# Mutations in a minibinder against a putative pre-16S rRNA nuclease

The target, a putative pre-16S rRNA nuclease from Bacillota: MRLMGIDFGDARVGIALSDPLGIMAQGYETLDNDGTDSLFYKIQSIIKEKEVTTIVIGLPKNMDNSEGFRADATKEFAQKLKSFTDAKIEFCDERLTTVSAHGMLSEMNVRGKKRKGAVDTLSAALILETYMRKNGF

The starting 72-residue minibinder: SEEERRAIKEIIAILLRRIKMAQESAQILINELKAGGLSKEQERLKKQAVKELHEGVAQKTIFALDLMAMLQ

Predicted structure:
């Protein structure tokens, strides 16, 4: 049915959804990550409501030593998410340019004087679209 | 900075490219809907996809305009 893209972060999680034909991803929602199961129940609810069958989670590439810790946290998130859904979980390298899109969008949010969930949902949408293009969608 | 401006321009280019692709896809779907010969389920899915493609174009356009404003 639909695909979901996830941009996992320590404080917030960006969610994107595909259209029914898998042509475009669109930012859907930013969820708070308070370190409890609340995050997982919220994701589970969206999966059920939207009939998501595939979840694509962004996995950072090797850039420096910080990438290793972030990748480990993302893999732990994915492993726990498996207990909340039967949807297939896939990873996608999230690099869109030679500069991390997540870091640049986060800095632009600070300059805009507002933290905006839109940054996290745009990142999630780009992750999902990258996966979709690589996999024949 | 110069590096930041370059990254912003690259993101804008990606957004504009995805907007163009979505508009072209929506038009193809609209033409298929006009041509007929589709099952009821095919019509339903294509109509829903056109609606969501237009919504996604609007969302990406707003992002692109905000980013352009940041460049001056």
């Amino acid at each position: 049915m639909r695909l979901m893209g996830i941009d996992f972060g320590d404080a917030r999680v960006g969610i994107a959804l595909s259209d029914p034909l898998g042509i475009m991803a669109q930012g859907y929602e930013t969820l708070d990550n308070d370190g409890t199961d609340s995050l997982f129940y919220k994701i589970q609810s969206i999966i059920k409501e939207k009939e998501v069958t595939t979840i694509v989670i962004g996995l950072p590439k090797n850039m420096d030593n910080s990438e290793g810790f972030r990748a480990d946290a993302t893999k732990e998130f994915a492993q726990k998410l498996k207990s909340f859904t039967d949807a297939k979980i896939e990873f996608c390298d999230e690099r869109l340019t030679t500069v991390s899109a997540h870091g640049m969008l986060s800095e632009m949010n600070v300059r805009g004087k507002k933290r905006k969930g839109a940054v996290d949902t745009l990142s999630a949408a780009l992750i999902l679209e990258t996966y979709m293009r690589k996999n024949g969608f | 900075s110069e590096e930041e401006r370059r990254a912003i321009k690259e993101i804008i280019a990606i957004l504009l490219r995805r907007i163009k692709m979505a508009q072209e896809s929506a038009q193809i779907l609209i033409n298929e809907l006009k041509a007929g010969g589709l099952s009821k389920e095919q019509e339903r899915l294509k109509k829903q996809a056109v609606k969501e493609l237009h919504e996604g174009v609007a969302q990406k356009t707003i992002f692109a305009l905000d980013l352009m404003a940041m460049l001056q």

The site included a target loop carrying Asp19 and the nonpolar Pro20, Leu21, Ile23 and Met24, the strand residues Arg2, Ala25 and Gln26, and a largely helical surface bearing Met104, Met108, Leu122 and Glu129. The binder met it with two helices.

All structures and outcomes were computed by prediction, and none was measured in an experiment. Each step mutated the running best, initially the starting design, and was compared with it.

## Step 1: L53P

Proline replaced Leu53, which lay in binder helix 2 against target Ile23 and Met24. Taken on its own, L53P was predicted to disfavor binding strongly, and it was discarded. The variant could not be placed reliably on the target. Proline lacks a backbone amide hydrogen, so it probably disrupted the helix as well as removing leucine's packing.

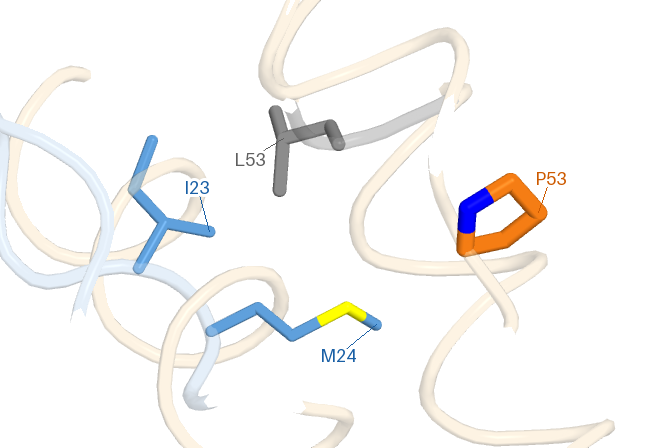
L53P laid onto the earlier design's pose, with the old side chain gray, the new one orange, and target Ile23 and Met24 blue. Throughout, dashed lines are the polar contacts of just the one model drawn; the text goes by what most predictions agree on, which may be fewer bonds.

## Step 2: S25I and L67V

This step changed Ser25 in helix 1, which touched target Ile23, and Leu67 in helix 2, which touched target Met108. With both mutations, the complex was expected to be far less stable, and neither was kept. No dependable binding arrangement emerged. Both new residues are β-branched and may have suited the helices poorly, but their effects were not separated.

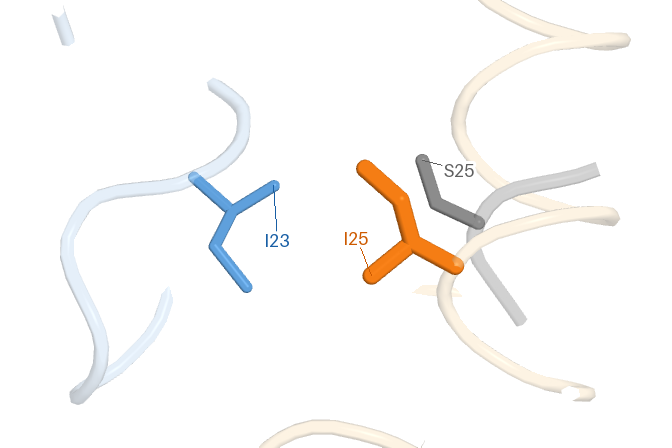
S25I beside target Ile23.

## Step 3: A22L

Ala22 in helix 1 rested on target Met24. A22L left the design an about equally good binder in the prediction and was not adopted. Leucine still met Met24, but the binder shifted. Its Gln59 gained a hydrogen bond to target Gln26, its Lys60 lost one to target Ala25, and some packing disappeared. The gains and losses may have cancelled.

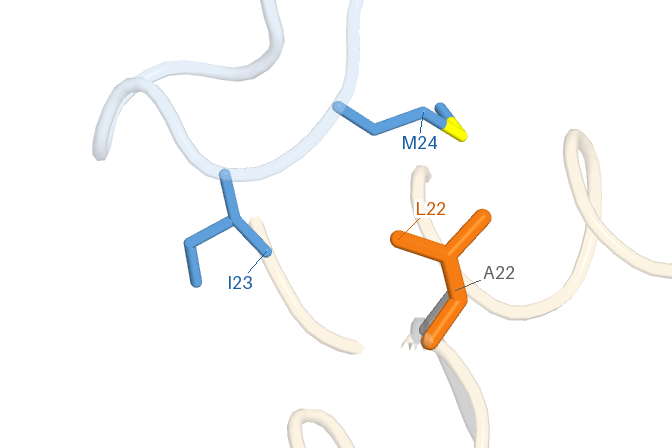
A22L with target Ile23 and Met24.

## Step 4: A7E

Ala7, early in helix 1, lay against target Met104. With A7E, the design was predicted to bind better than the running best, which it replaced. Glutamate only grazed target Ser100, Ala101 and Met104, but binder Glu4 no longer sat near target Glu107. Relief of that charge repulsion may have helped, since the new side chain's own contacts explained little.

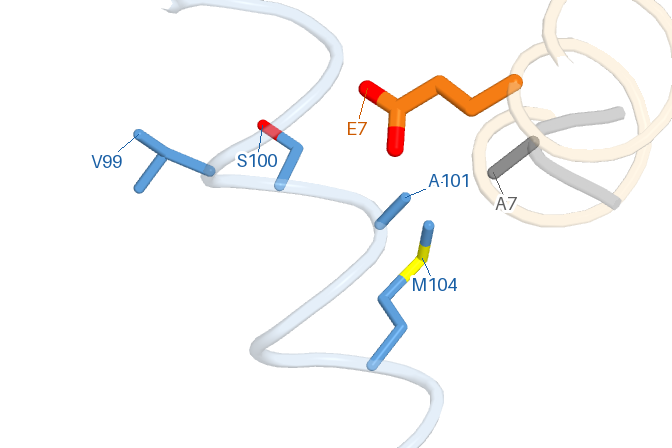
A7E with target Val99, Ser100, Ala101 and Met104.

## Step 5: A49K

Ala49 in helix 2 contacted target Leu21. By itself, A49K appeared to disfavor modelled binding severely, and it was dropped. The binder's position became uncertain. A long, charged side chain was probably hard to accommodate against this nonpolar part of the loop.

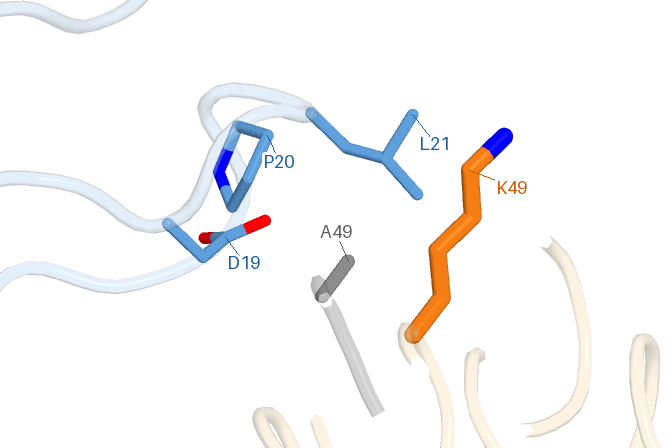
A49K near target Asp19, Pro20 and Leu21.

## Step 6: D66Q

Asp66 in helix 2 lay against target Arg115 and formed a salt bridge with it. With D66Q, the complex was expected to be about as stable as before, and aspartate stayed. The neutral glutamine made only faint contact with Arg115, suggesting that the salt bridge contributed little overall.

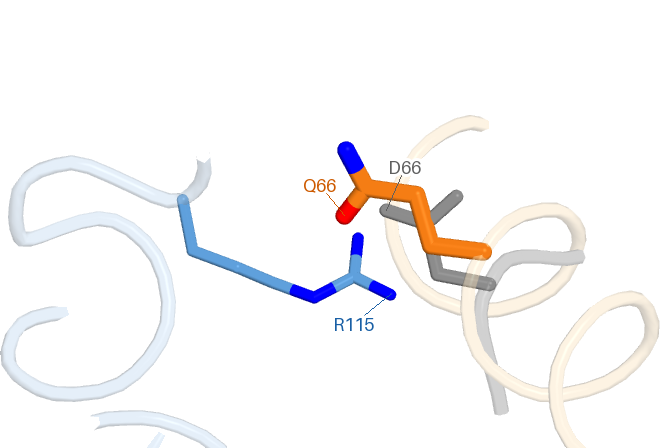
D66Q beside target Arg115.

## Step 7: A49V

Valine replaced Ala49, the helix 2 neighbor of target Leu21. A49V left the design a stronger predicted binder and was carried forward with A7E. Valine reached target Asp19, Pro20 and Leu21, and binder Leu45 joined it on the latter two, although binder Leu29, Gln48 and Glu52 each lost a loop contact. A compact nonpolar group apparently fitted where lysine had not.

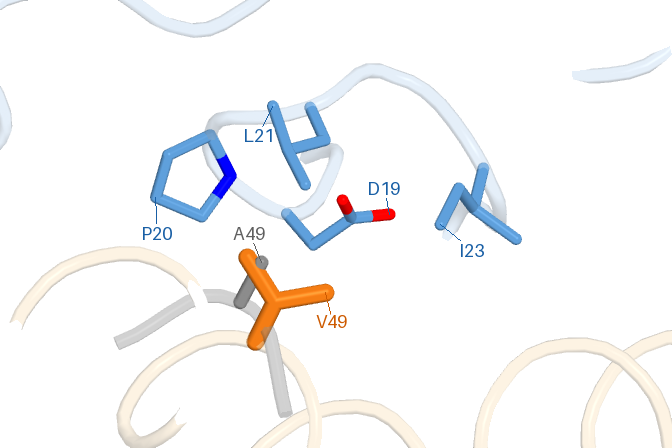
A49V with target Asp19, Pro20, Leu21 and Ile23.

## Step 8: Q59K

Gln59 in helix 2 touched target Gln26 and Gly27 and hydrogen-bonded to the Gly27 backbone. With Q59K, the design was predicted to be a poorer binder than the running best and was set aside. Lysine kept only the Gln26 contact. The glutamine amide probably matched the target backbone better in this pose.

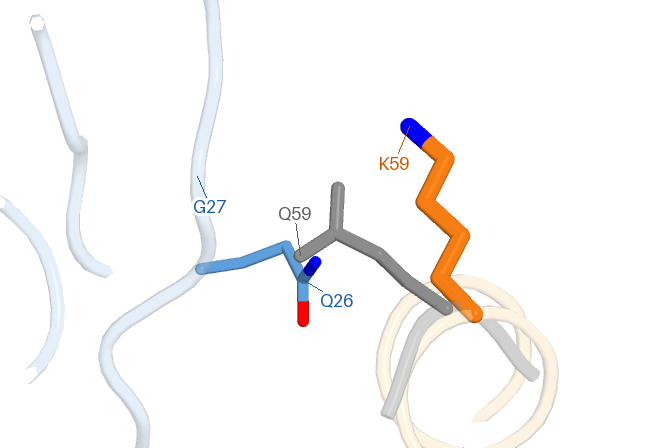
Q59K with target Gln26 and Gly27.

## Step 9: E7A and L53F

Glu7, by then against target Ser100 and Met104, reverted to alanine, while Leu53, on target Ile23 and Met24, became phenylalanine. Taken together, the mutations were predicted to favor binding, and the variant became the running best.

Phe53 kept both loop contacts and added target Asp19, whereas Ala7 only brushed target Met104, Glu107 and Met108. The binder shifted, and its Glu4 gained packing with target Met108 and a hydrogen bond to the Asn109 backbone. Binder Glu3 approached the like-charged target Glu107, and binder Gln59 lost its bond to target Gly27. The aromatic ring may have covered the loop more fully, but neither mutation was tested alone in this background.

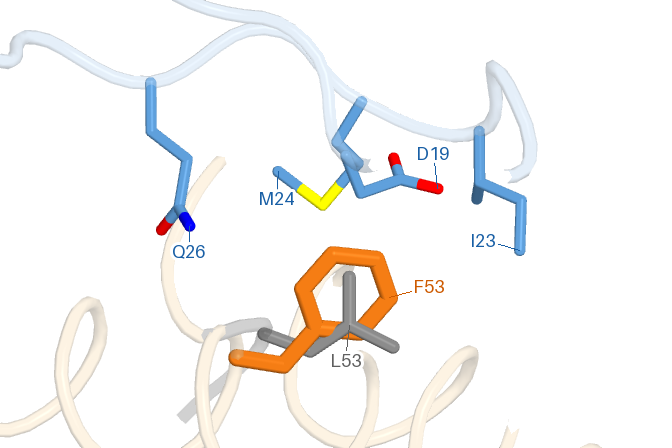
L53F with target Asp19, Ile23, Met24 and Gln26.

## Step 10: Q48Y

Gln48 in helix 2 made only marginal contact with target Arg2 and Pro20. Once the binder acquired Q48Y, the complex was expected to be much less stable, so glutamine was retained. No trustworthy placement was found. The bulky ring may have crowded the loop, though glutamine's sparse contacts did not explain so large a loss.

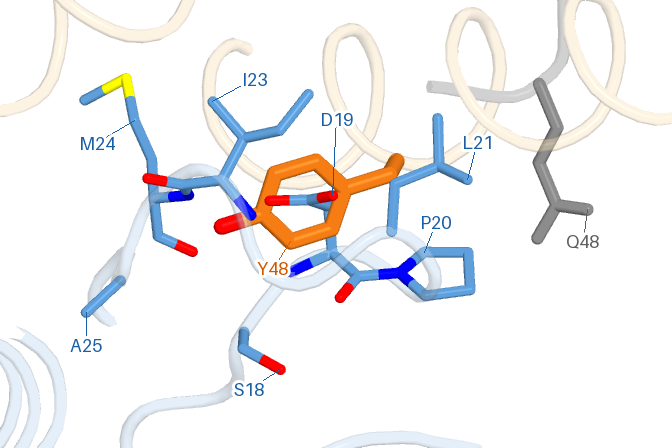
Q48Y laid onto the earlier design's pose, with target residues including Asp19, Pro20, Leu21 and Met24.

## Step 11: S25Y

Ser25 in helix 1 now scarcely reached target Ile23. S25Y left predicted binding about equally good and was not taken up. Tyrosine settled against Ile23, and binder Glu3 was no longer close to target Glu107. The position seemed to have room for a ring without benefiting from it.

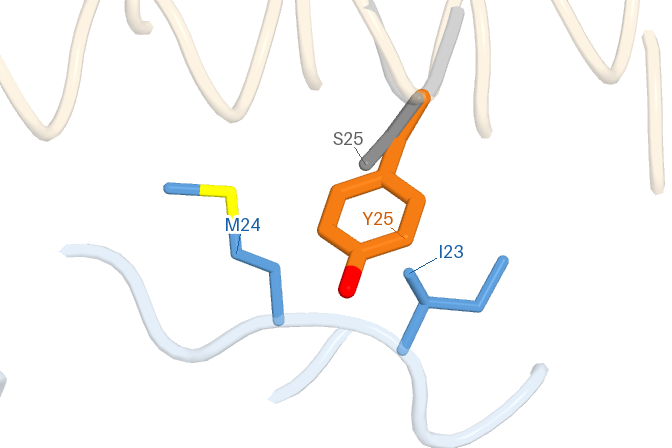
S25Y with target Ile23 and Met24.

## Step 12: M21W

Met21 in helix 1 leaned on target Met24. With M21W, the design was computed to be on par with the running best, which stood. Tryptophan kept that contact and binder Arg18 also reached Met24, but binder Glu4, Ile11 and Ile14 lost packing. A gain in one part of the helix may have been offset in another.

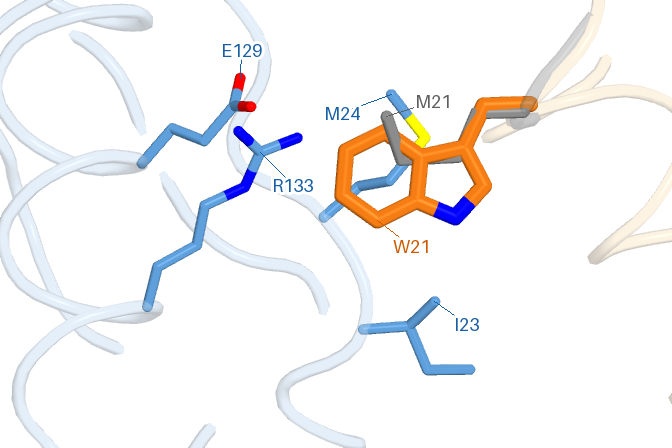
M21W with target Ile23, Met24, Glu129 and Arg133.

## Step 13: H54N

His54 in helix 2 had no consistent contact with the target. In isolation, H54N appeared binding-neutral in the prediction and was not kept. Asparagine likewise found no lasting partner, as expected for a position outside the interface.

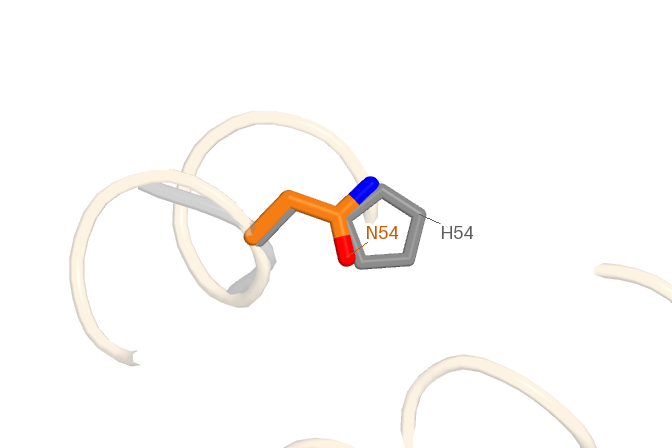
H54N, with no target residue near enough to be drawn.

## Step 14: E4R

Glu4 in helix 1 touched target Met108 and Asn109 and hydrogen-bonded to the Asn109 backbone. With E4R, the modelled complex was about as stable as before, and glutamate remained. Arginine lay against Met108 and bonded to that residue's backbone instead. Either long polar side chain could apparently serve, regardless of charge.

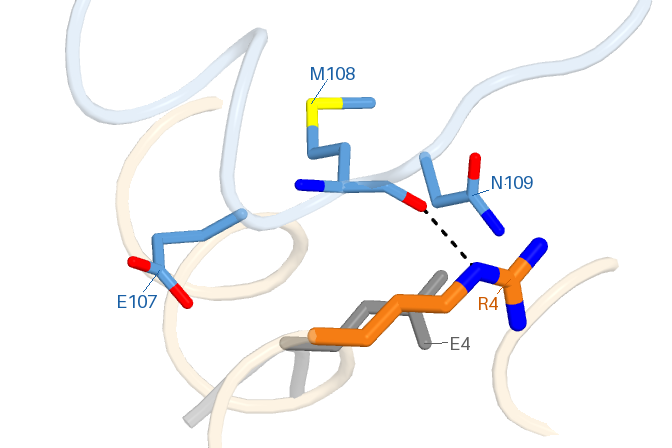
E4R with target Glu107, Met108 and Asn109.

## Step 15: A22R

Ala22 still sat against target Met24. A22R left the design a far weaker predicted binder and was rejected. Yet arginine kept that contact and added hydrogen bonds to target Gln26 and the Ala25 backbone. Elsewhere some contacts formed, while binder Ile14 lost target Val99 and binder Glu52 lost its backbone bond to Gln26. Because leucine had been tolerated earlier, the cost of burying a charge was a likelier cause than bulk alone.

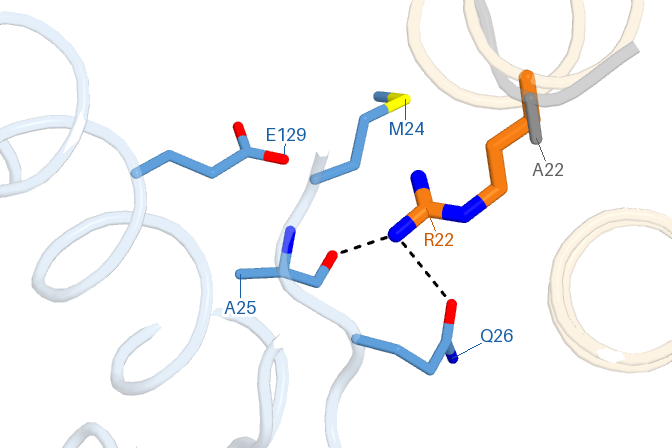
A22R with target Met24, Ala25, Gln26 and Glu129.

## Step 16: M21I

Isoleucine replaced Met21, which contacted target Met24. The M21I binder was predicted to be on par with the running best, so methionine stayed. Isoleucine only skimmed Met24. Together with the tryptophan result, this suggested that close packing at this position mattered little.

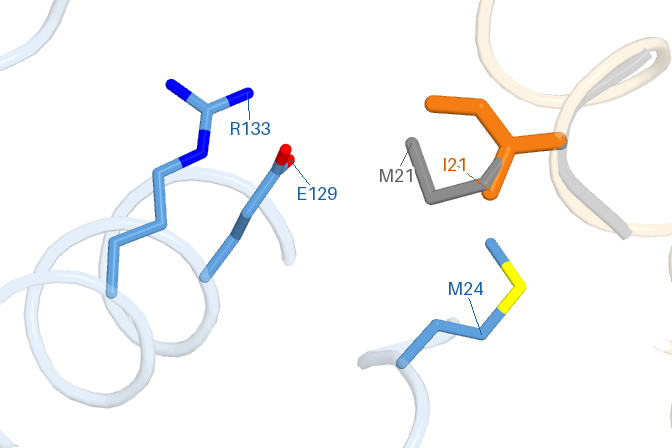
M21I with target Met24, Glu129 and Arg133.

## Step 17: E4I and V49I

Isoleucine replaced both Glu4, which engaged target Met108 and Asn109, and Val49, which covered target Asp19, Pro20 and Leu21. Taken as a pair, the mutations were predicted to disfavor binding heavily, and both were discarded.

Ile4 held no persistent contact, and Ile49 kept only Pro20 and Leu21. The binder moved, with its Ile14 leaving target Val99 for Glu129 and Arg133 and its Arg18 losing a hydrogen bond to target Ala25. Loss of a polar anchor at position 4, extra bulk at 49, or both could have been responsible.

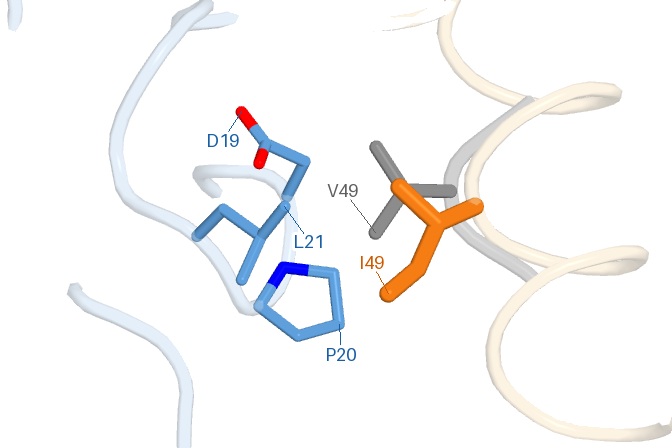
V49I with target Asp19, Pro20 and Leu21.

## Step 18: L45I

Leu45 in helix 2 lay across target Pro20 and Leu21. With L45I, the complex was expected to be roughly as stable as before, and leucine was retained. Isoleucine contacted only Leu21, which suggested that the Pro20 contact from this position was dispensable.

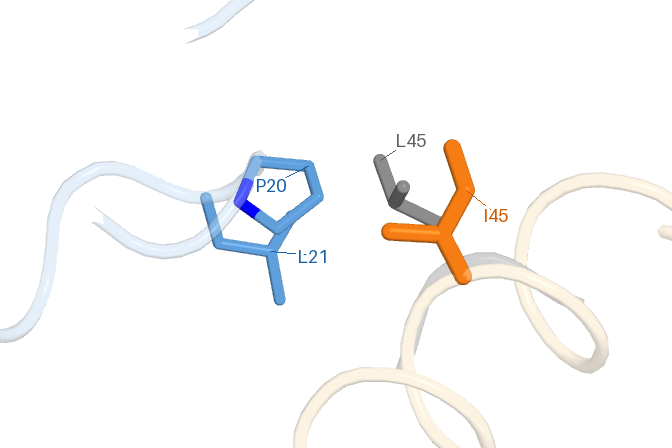
L45I with target Pro20 and Leu21.

## The final design and what the predictions favored

The best design overall came from step 9: SEEERRAIKEIIAILLRRIKMAQESAQILINELKAGGLSKEQERLKKQVVKEFHEGVAQKTIFALDLMAMLQ

It differed from the start by A49V and L53F, since A7E had been reversed. It was predicted to bind far better than the starting design, and its interface was modelled with confidence.

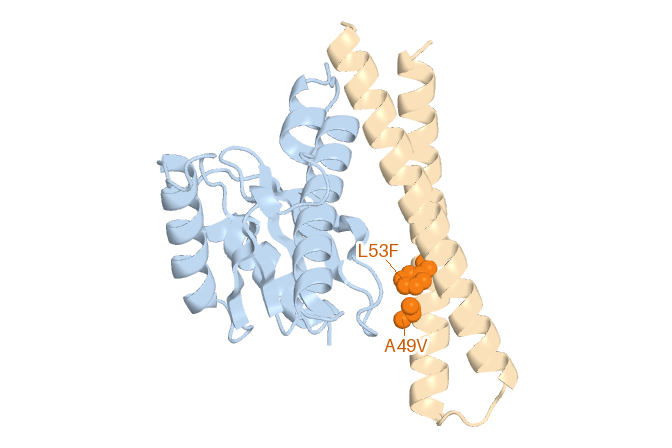
The final complex, with the target pale blue, the binder pale orange and the side chains that differ from the start as orange spheres.

The predictions favored nonpolar coverage of the target loop from Asp19 to Met24. On the binder, this meant a compact valine at 49, with Leu45, Leu29, Ala22 and a large hydrophobic residue at 53, where phenylalanine was supported only as part of a pair. Binder Ile8, Ile11, Ile14, Leu15 and Phe63 extended the packing over target Met108, Met104, Val99, Leu122 and Ala118, respectively, but were never varied.

Polar contacts completed the modelled interface. Binder Arg18 and Glu52, also untested, formed salt bridges with target Glu129 and Arg2, and either glutamate or arginine at binder position 4 reached the target backbone. Binder positions 21, 25, 45, 54 and 66 tolerated the single mutations tried, without gain.

The predictions argued against proline at binder position 53, long positively charged residues at 22 and 49, tyrosine at 48 and, in the pose tested, lysine at 59. They also disfavored S25I with L67V, and E4I with V49I, although neither loss could be assigned to a single mutation.